Side-chain replacements in an antibody against RNA 2',3'-cyclic phosphodiesterase

The target is RNA 2',3'-cyclic phosphodiesterase from Pseudomonadota: MESKEKETVLRLFFALWPNTVERTALAAWQPPLRESCGGRAMLPDTLHTTLVFVGNVAEHRLETLRLAAQEVSGRGFGLDLTEAHYWGHNHIVYAAPQTVPVQLADLVIDLEHSLRKHRFHFEQRPYKPHVTLLRNAQWSEASLPAMRTVRWRIEDFVLVHSLSDEQGARYEVLARFPLQGGD

The starting antibody Fv, numbered sequentially along each chain: VH: EVQLLESGGGVVQPGGSLRLSCAASGFTFSSHDMNWVRQAPGRGLEWVSAISKDGDDTYYADSVKGRFTISRDNSKNTLYLQMNSLRAEDTAVYYCAKVGDFSFPFFRSKALEYWGQGTLVTVSS VL: DIVMTQSPLSLPVTPGEPASISCRSSQSLENDIGIDSLDWYLQKPGQSPQLLIYLASDRASGVPDRFSGSGSGTDFTLKISRVEAEDVGVYYCMQTFDSTPTFGQGTRLEIK

The predicted pose of the binder on its target:
Amino acid sequence: MESKEKETVLRLFFALWPNTVERTALAAWQPPLRESCGGRAMLPDTLHTTLVFVGNVAEHRLETLRLAAQEVSGRGFGLDLTEAHYWGHNHIVYAAPQTVPVQLADLVIDLEHSLRKHRFHFEQRPYKPHVTLLRNAQWSEASLPAMRTVRWRIEDFVLVHSLSDEQGARYEVLARFPLQGGD
Amino acid sequence: EVQLLESGGGVVQPGGSLRLSCAASGFTFSSHDMNWVRQAPGRGLEWVSAISKDGDDTYYADSVKGRFTISRDNSKNTLYLQMNSLRAEDTAVYYCAKVGDFSFPFFRSKALEYWGQGTLVTVSS
Amino acid sequence: DIVMTQSPLSLPVTPGEPASISCRSSQSLENDIGIDSLDWYLQKPGQSPQLLIYLASDRASGVPDRFSGSGSGTDFTLKISRVEAEDVGVYYCMQTFDSTPTFGQGTRLEIK
């Protein structure tokens, strides 16, 4: 049996990436939720909202991917994270907005369209913006505690390289894509 | 009851063509992605092709790309596989398979929940 | 293509004893929300394949609870807590992480 030569492959996704203030506000949700649900808190440096999970991309296609994302335009917007939820299938606790901003929904649609135009395959899923706060959580019948709203100002989106080591996932922002003035 | 019934298999010479059909019943055909999977005699399973529920997206294994065409007719609840330029290594039982109804808020599984009985294609030199 | 490697390829088991089958992928099958696109199938002698486990650990409808799946990323395991005669057949793992699904080579489980 002949083996194929290995291609360098990058695990990539597009995301909204909180700044230090927003990240600290999100991380403050983790202790009381962990008290209710157990589990493992995500490292604050990994907190994000995914726009599109591209998955494995050959390194030689990275520049094409970056250019496809540059074709996307949109306006900045506010994203208010107001609700904590538990998702029992994959055992996560996450922060979510009550209402998805139209600008966010449009950004995801436009990004997916550009990626398909440039012949990238990506995971097709119903889009529901969220920030994973805990993994390996357990269901509690008690209502989750109320959380202080996190007001997140979206002025760009990012391309992220997901790396894994013995300590878990590490993320490296490879590129930023500015949105137009957000008022 | 979900049923998938393949037909159109037979013996063909190398370079020839065959068209496989899969008649579907017992579910809303137009709501599900469909797949072809084959198994050469005495060998393991090999995915061949997939088509989205609306027919707009098609996917092929490298071994058949350019020679096989998947299609569907949602008004007739039928999946098709047009196989051209057949080779000896295409000899296999061809299964029609339905992606399950595994709806989740954030993710949809592509697992193949139901399989037909298969139809044998023999490419003899 | 993502290569799926199963071990062992042949698995003789005494009835009533546990069995374990390993599946390794050449690339991670885990997405950003912790879902692994790894499925397990059983093909009994003379039959079409049947789905046992999807998303690494979820049992398909009608599958007995003696079957369980575990693992994440690149390493996955199917376990049968107590093998019965009806479990004889070939077990396949399959990834659906990318647009070109691939199967493992198969593990033949036999009663010895």

All structures here are computer models, and the effects on binding are predicted from them rather than measured.

The first variant is VL D58S in CDR-L2, where the aspartate hydrogen-bonds to target H89. Predicted binding is essentially unchanged, so the starting design remains the template. Serine only grazes H89, which suggests that the hydrogen bond contributes little.

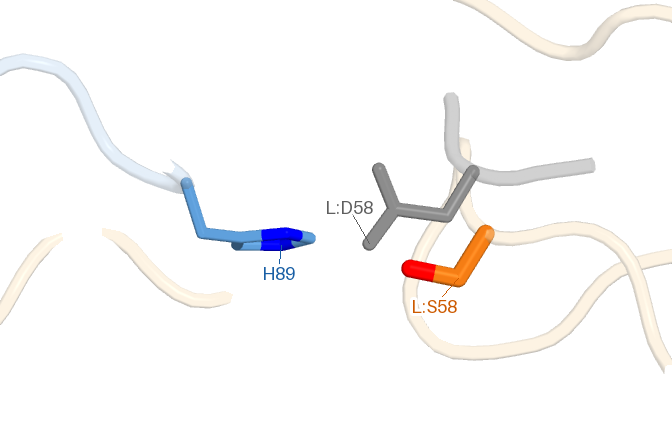
VL D58S beside target H89, with the old side chain gray, the new one orange and target residues blue. The close-ups each come from a single predicted structure, whose polar contacts are dashed; the text goes by what most predictions agree on, which may be fewer bonds.

Next, VL G34I in CDR-L1 is paired with VL F97Y in CDR-L3. The glycine brushes target R135, while the phenylalanine rests against target F53 and G55. The pair is predicted to weaken binding greatly and is dropped. No reliable pose emerges, and either a stiffer, bulkier loop or the added hydroxyl could be responsible.

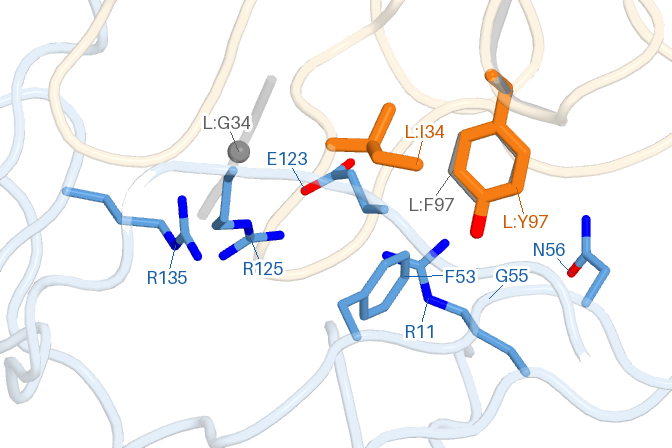
VL G34I and F97Y overlaid on the template's pose, near target F53, G55 and R135.

VL D58Y puts a ring in place of the aspartate that bonds to target H89. This is expected to reduce affinity, and the template stays. Tyrosine's placement is uncertain, but since serine is tolerated, bulk is a likelier problem than the lost charge.

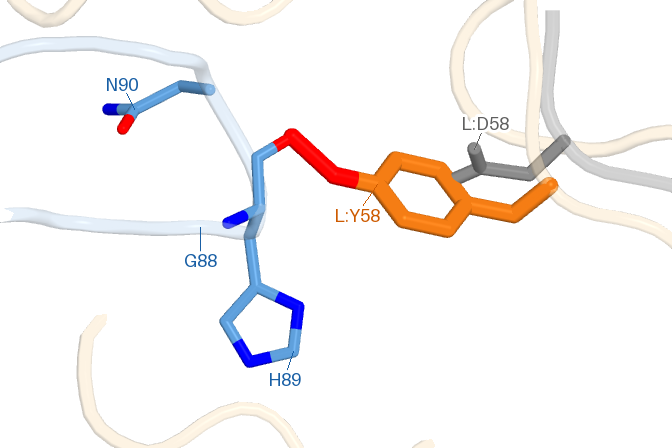
VL D58Y with target G88, H89 and N90.

Another variant combines VH P105L in CDR-H3 with VL N31Y in CDR-L1. The proline lies against target W87; the asparagine contacts target F53 and hydrogen-bonds to E123. Together they are predicted to weaken binding sharply, and neither is kept. With no dependable model, a loosened CDR-H3 and a crowded polar contact are both possible causes.

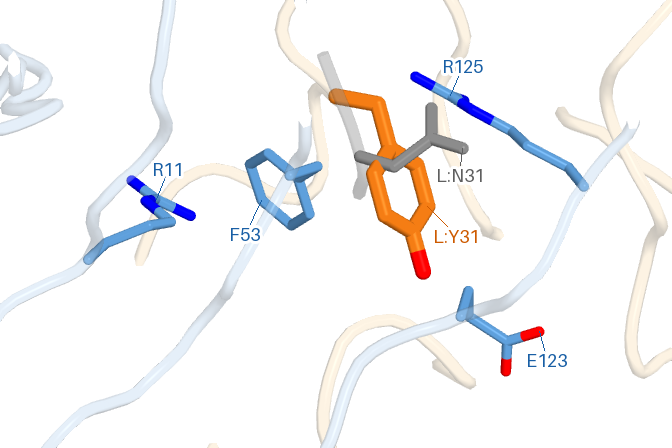
VL N31Y among target R11, F53, E123 and R125.

VH F106K comes with VL S99L. The CDR-H3 phenylalanine nestles among target W87, Y94, K128 and H130, and the CDR-L3 serine touches target H121. A large reduction in affinity is expected, so the template stands. The new contacts are unresolved. Lysine may be a poor guest among aromatic rings and another lysine, though the leucine could also contribute.

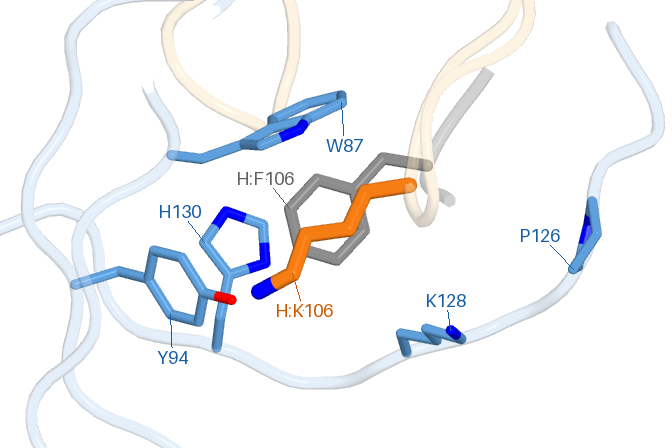
VH F106K with target W87, Y94, K128 and H130.

VH R108W replaces a CDR-H3 arginine that leans on target P126. It is predicted to weaken binding and is set aside. The model cannot place the tryptophan with confidence; perhaps its rigid double ring is awkward to fit here.

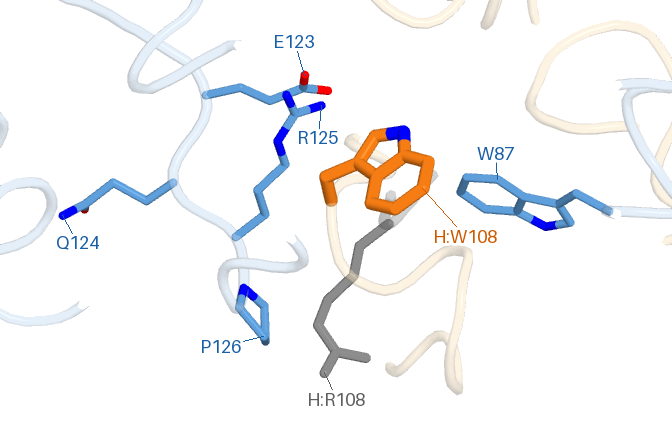
VH R108W near target Q124, R125 and P126.

VH F104N and F106A together remove the ring against target H89 and the one among target W87, Y94, K128 and H130. The variant is expected to reduce affinity and is not adopted. Its pose is unclear. Lost aromatic packing is a reasonable explanation, but the cost cannot be divided between the replacements.

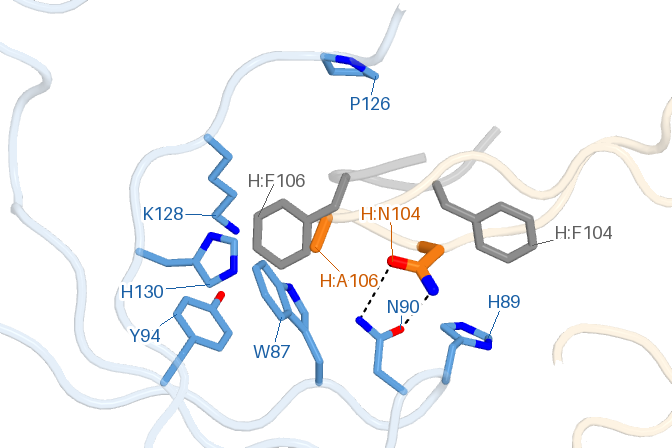
VH F104N and F106A with target W87, H89, Y94, K128 and H130.

VL E30K reverses the charge of a CDR-L1 residue whose backbone hydrogen-bonds to target R11. The replacement is predicted to weaken binding, leaving the template as it is. No trustworthy geometry results. Lysine could make the same backbone bond, so repulsion from the arginine seems the better explanation.

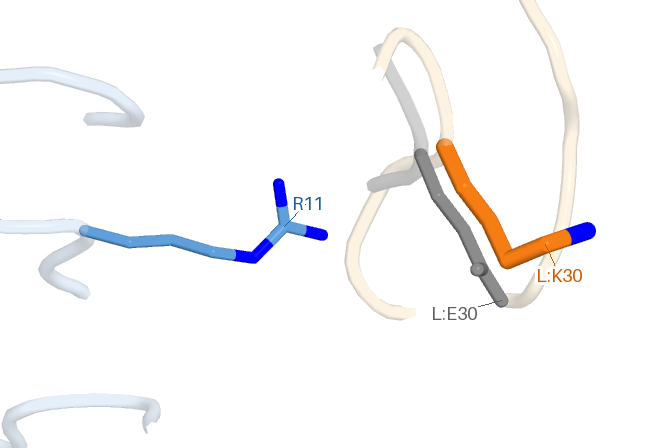
VL E30K beside target R11.

VH F106R, on its own, changes the ring surrounded by target W87, Y94, K128 and H130. This variant is expected to reduce affinity severely and is discarded. Although its pose is unsettled, it shows that a replacement at this position alone can be costly. The site probably wants a neutral ring, with positive charge unwelcome near K128.

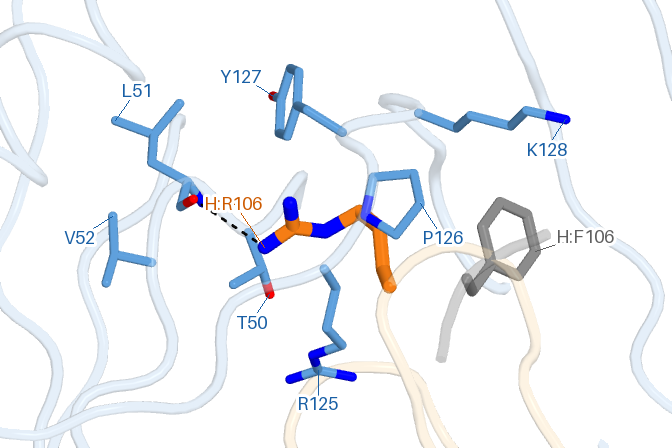
VH F106R with target R125, P126, Y127 and K128.

VL D32L replaces a well-connected CDR-L1 aspartate. It hydrogen-bonds to target T50, lies against F53, forms a salt bridge with R125 and makes a backbone hydrogen bond with R135, though it also sits near the like-charged E123. Leucine is predicted to weaken binding substantially and is not retained. No convincing pose is found. Presumably the polar side-chain bonds are worth much more than any relief from E123.

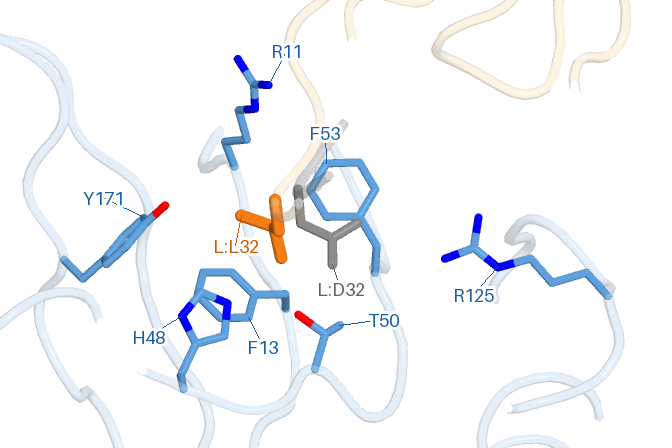
VL D32L among target R11, T50, F53 and R125.

Next door is VL I33D. The isoleucine rests on target W87 and makes a backbone hydrogen bond with target N90. This replacement is predicted to strengthen binding, and the variant becomes the template. Aspartate keeps both contacts while adding a salt bridge to target R125 and a hydrogen bond to H130. The likely gain comes from serving polar groups that a hydrocarbon side chain cannot bond with.

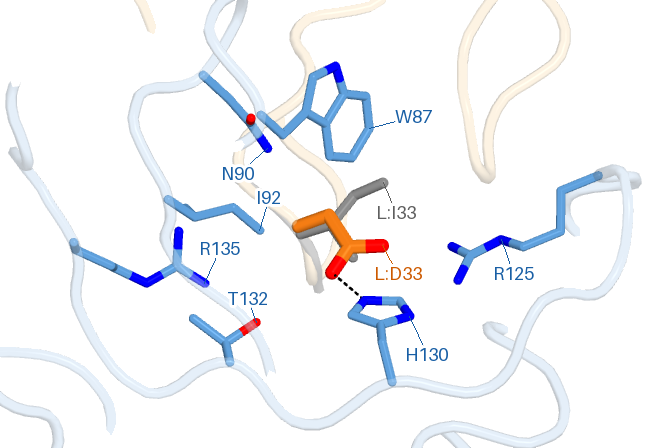
VL I33D with target W87, N90, R125 and H130.

On this template, VH R108Y replaces an arginine that only skims target Q124, R125 and P126. Expected affinity stays about level, so arginine remains. Tyrosine settles against R125 and P126, and VL L55 picks up contact with target H89, but the extra packing apparently adds little.

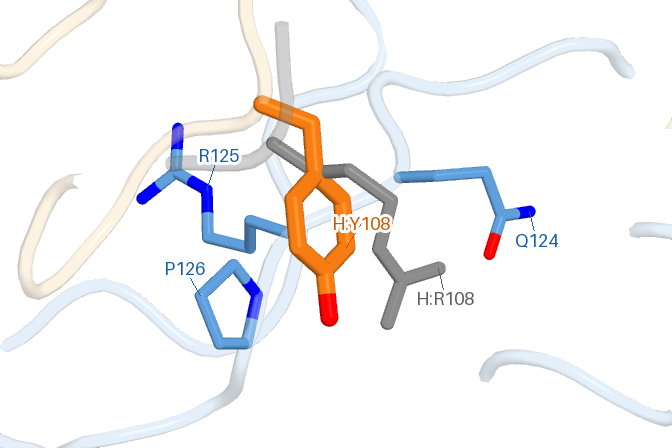
VH R108Y alongside target Q124, R125 and P126.

VL Q27N in CDR-L1 is combined with VL D98E in CDR-L3. The glutamine hydrogen-bonds to target N56, while the aspartate has no consistent target contact. The pair is expected to enhance affinity, and both replacements join the template. The shorter N27 now only brushes N56, the longer E98 takes over the hydrogen bond, and VL L55 meets target H89. N56 may be better served from CDR-L3, but neither replacement is tested alone, so the credit belongs to the pair.

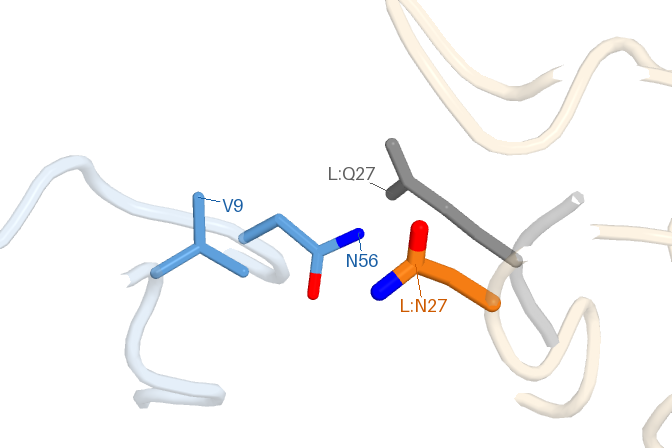
VL Q27N with target V9 and N56.

The next variant carries VH S103E and R108Y. The CDR-H3 serine makes no lasting target contact, and the arginine lightly touches target Q124 and P126. Little change in binding is predicted, and neither is carried forward. Glutamate finds no steady partner either, while tyrosine lies along target Q124, R125 and P126 to no evident benefit.

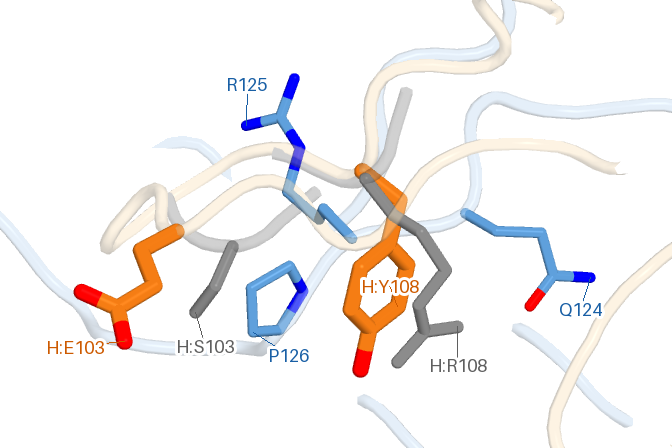
VH S103E and R108Y with target Q124, R125 and P126.

VH R108Y is then made alone on the same template, again replacing the arginine that grazes target Q124 and P126. Affinity is expected to be much the same, and the template is retained. Tyrosine again covers Q124, R125 and P126. This suggests that S103E is close to neutral, and that more contact here need not mean stronger predicted binding.

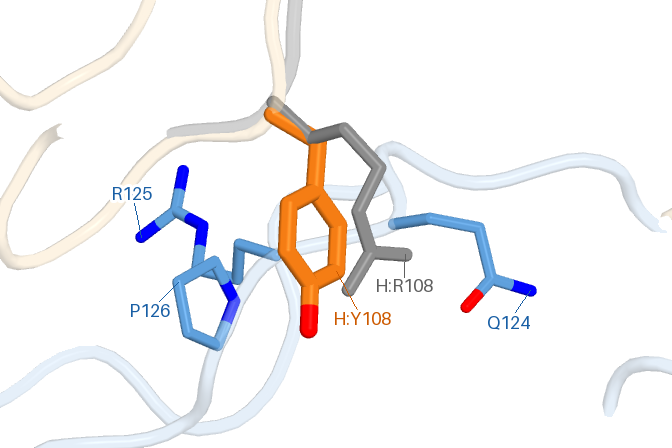
VH R108Y next to target Q124, R125 and P126.

The best design overall carries VL Q27N, I33D and D98E, with VH unchanged. It is predicted to bind much more strongly than the starting design, although confidence in its modelled interface is only moderate.

Its sequence is: VH: EVQLLESGGGVVQPGGSLRLSCAASGFTFSSHDMNWVRQAPGRGLEWVSAISKDGDDTYYADSVKGRFTISRDNSKNTLYLQMNSLRAEDTAVYYCAKVGDFSFPFFRSKALEYWGQGTLVTVSS VL: DIVMTQSPLSLPVTPGEPASISCRSSNSLENDDGIDSLDWYLQKPGQSPQLLIYLASDRASGVPDRFSGSGSGTDFTLKISRVEAEDVGVYYCMQTFESTPTFGQGTRLEIK

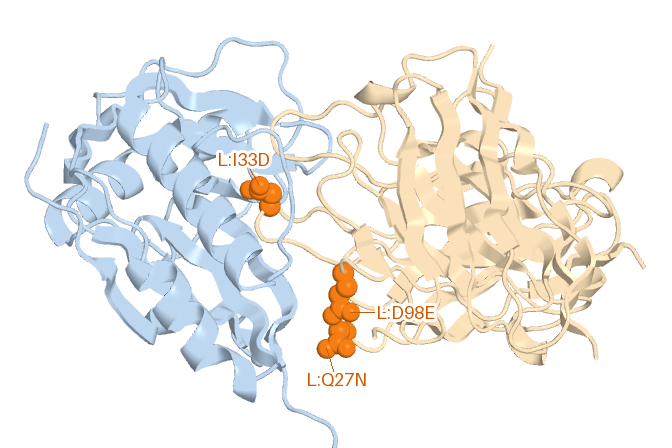
The final complex, with the target pale blue, the antibody pale orange and the side chains that differ from the start as orange spheres.

The predictions favor an acidic CDR-L1 facing this target's basic and polar groups: VL D32 for target T50 and R125, VL D33 for target R125 and H130, and VL E30 near target R11. They also favor an aromatic ring at VH F106, among target W87, Y94, K128 and H130, and VL E98 bonding to target N56 in combination with VL N27.

VH F104 and P105 and VL N31, G34, F97 and S99 are sensible to keep, though they are changed only in pairs. VH D57, which forms a salt bridge with target R116, is untested, as are VH Y59 against target H121 and VH F107 against target E123. There is some freedom for serine at VL 58, glutamate at VH 103 and tyrosine at VH 108. For predicted affinity, avoid positive charge at VL 30 or VH 106, a hydrophobic side chain at VL 32, tyrosine at VL 58 and tryptophan at VH 108.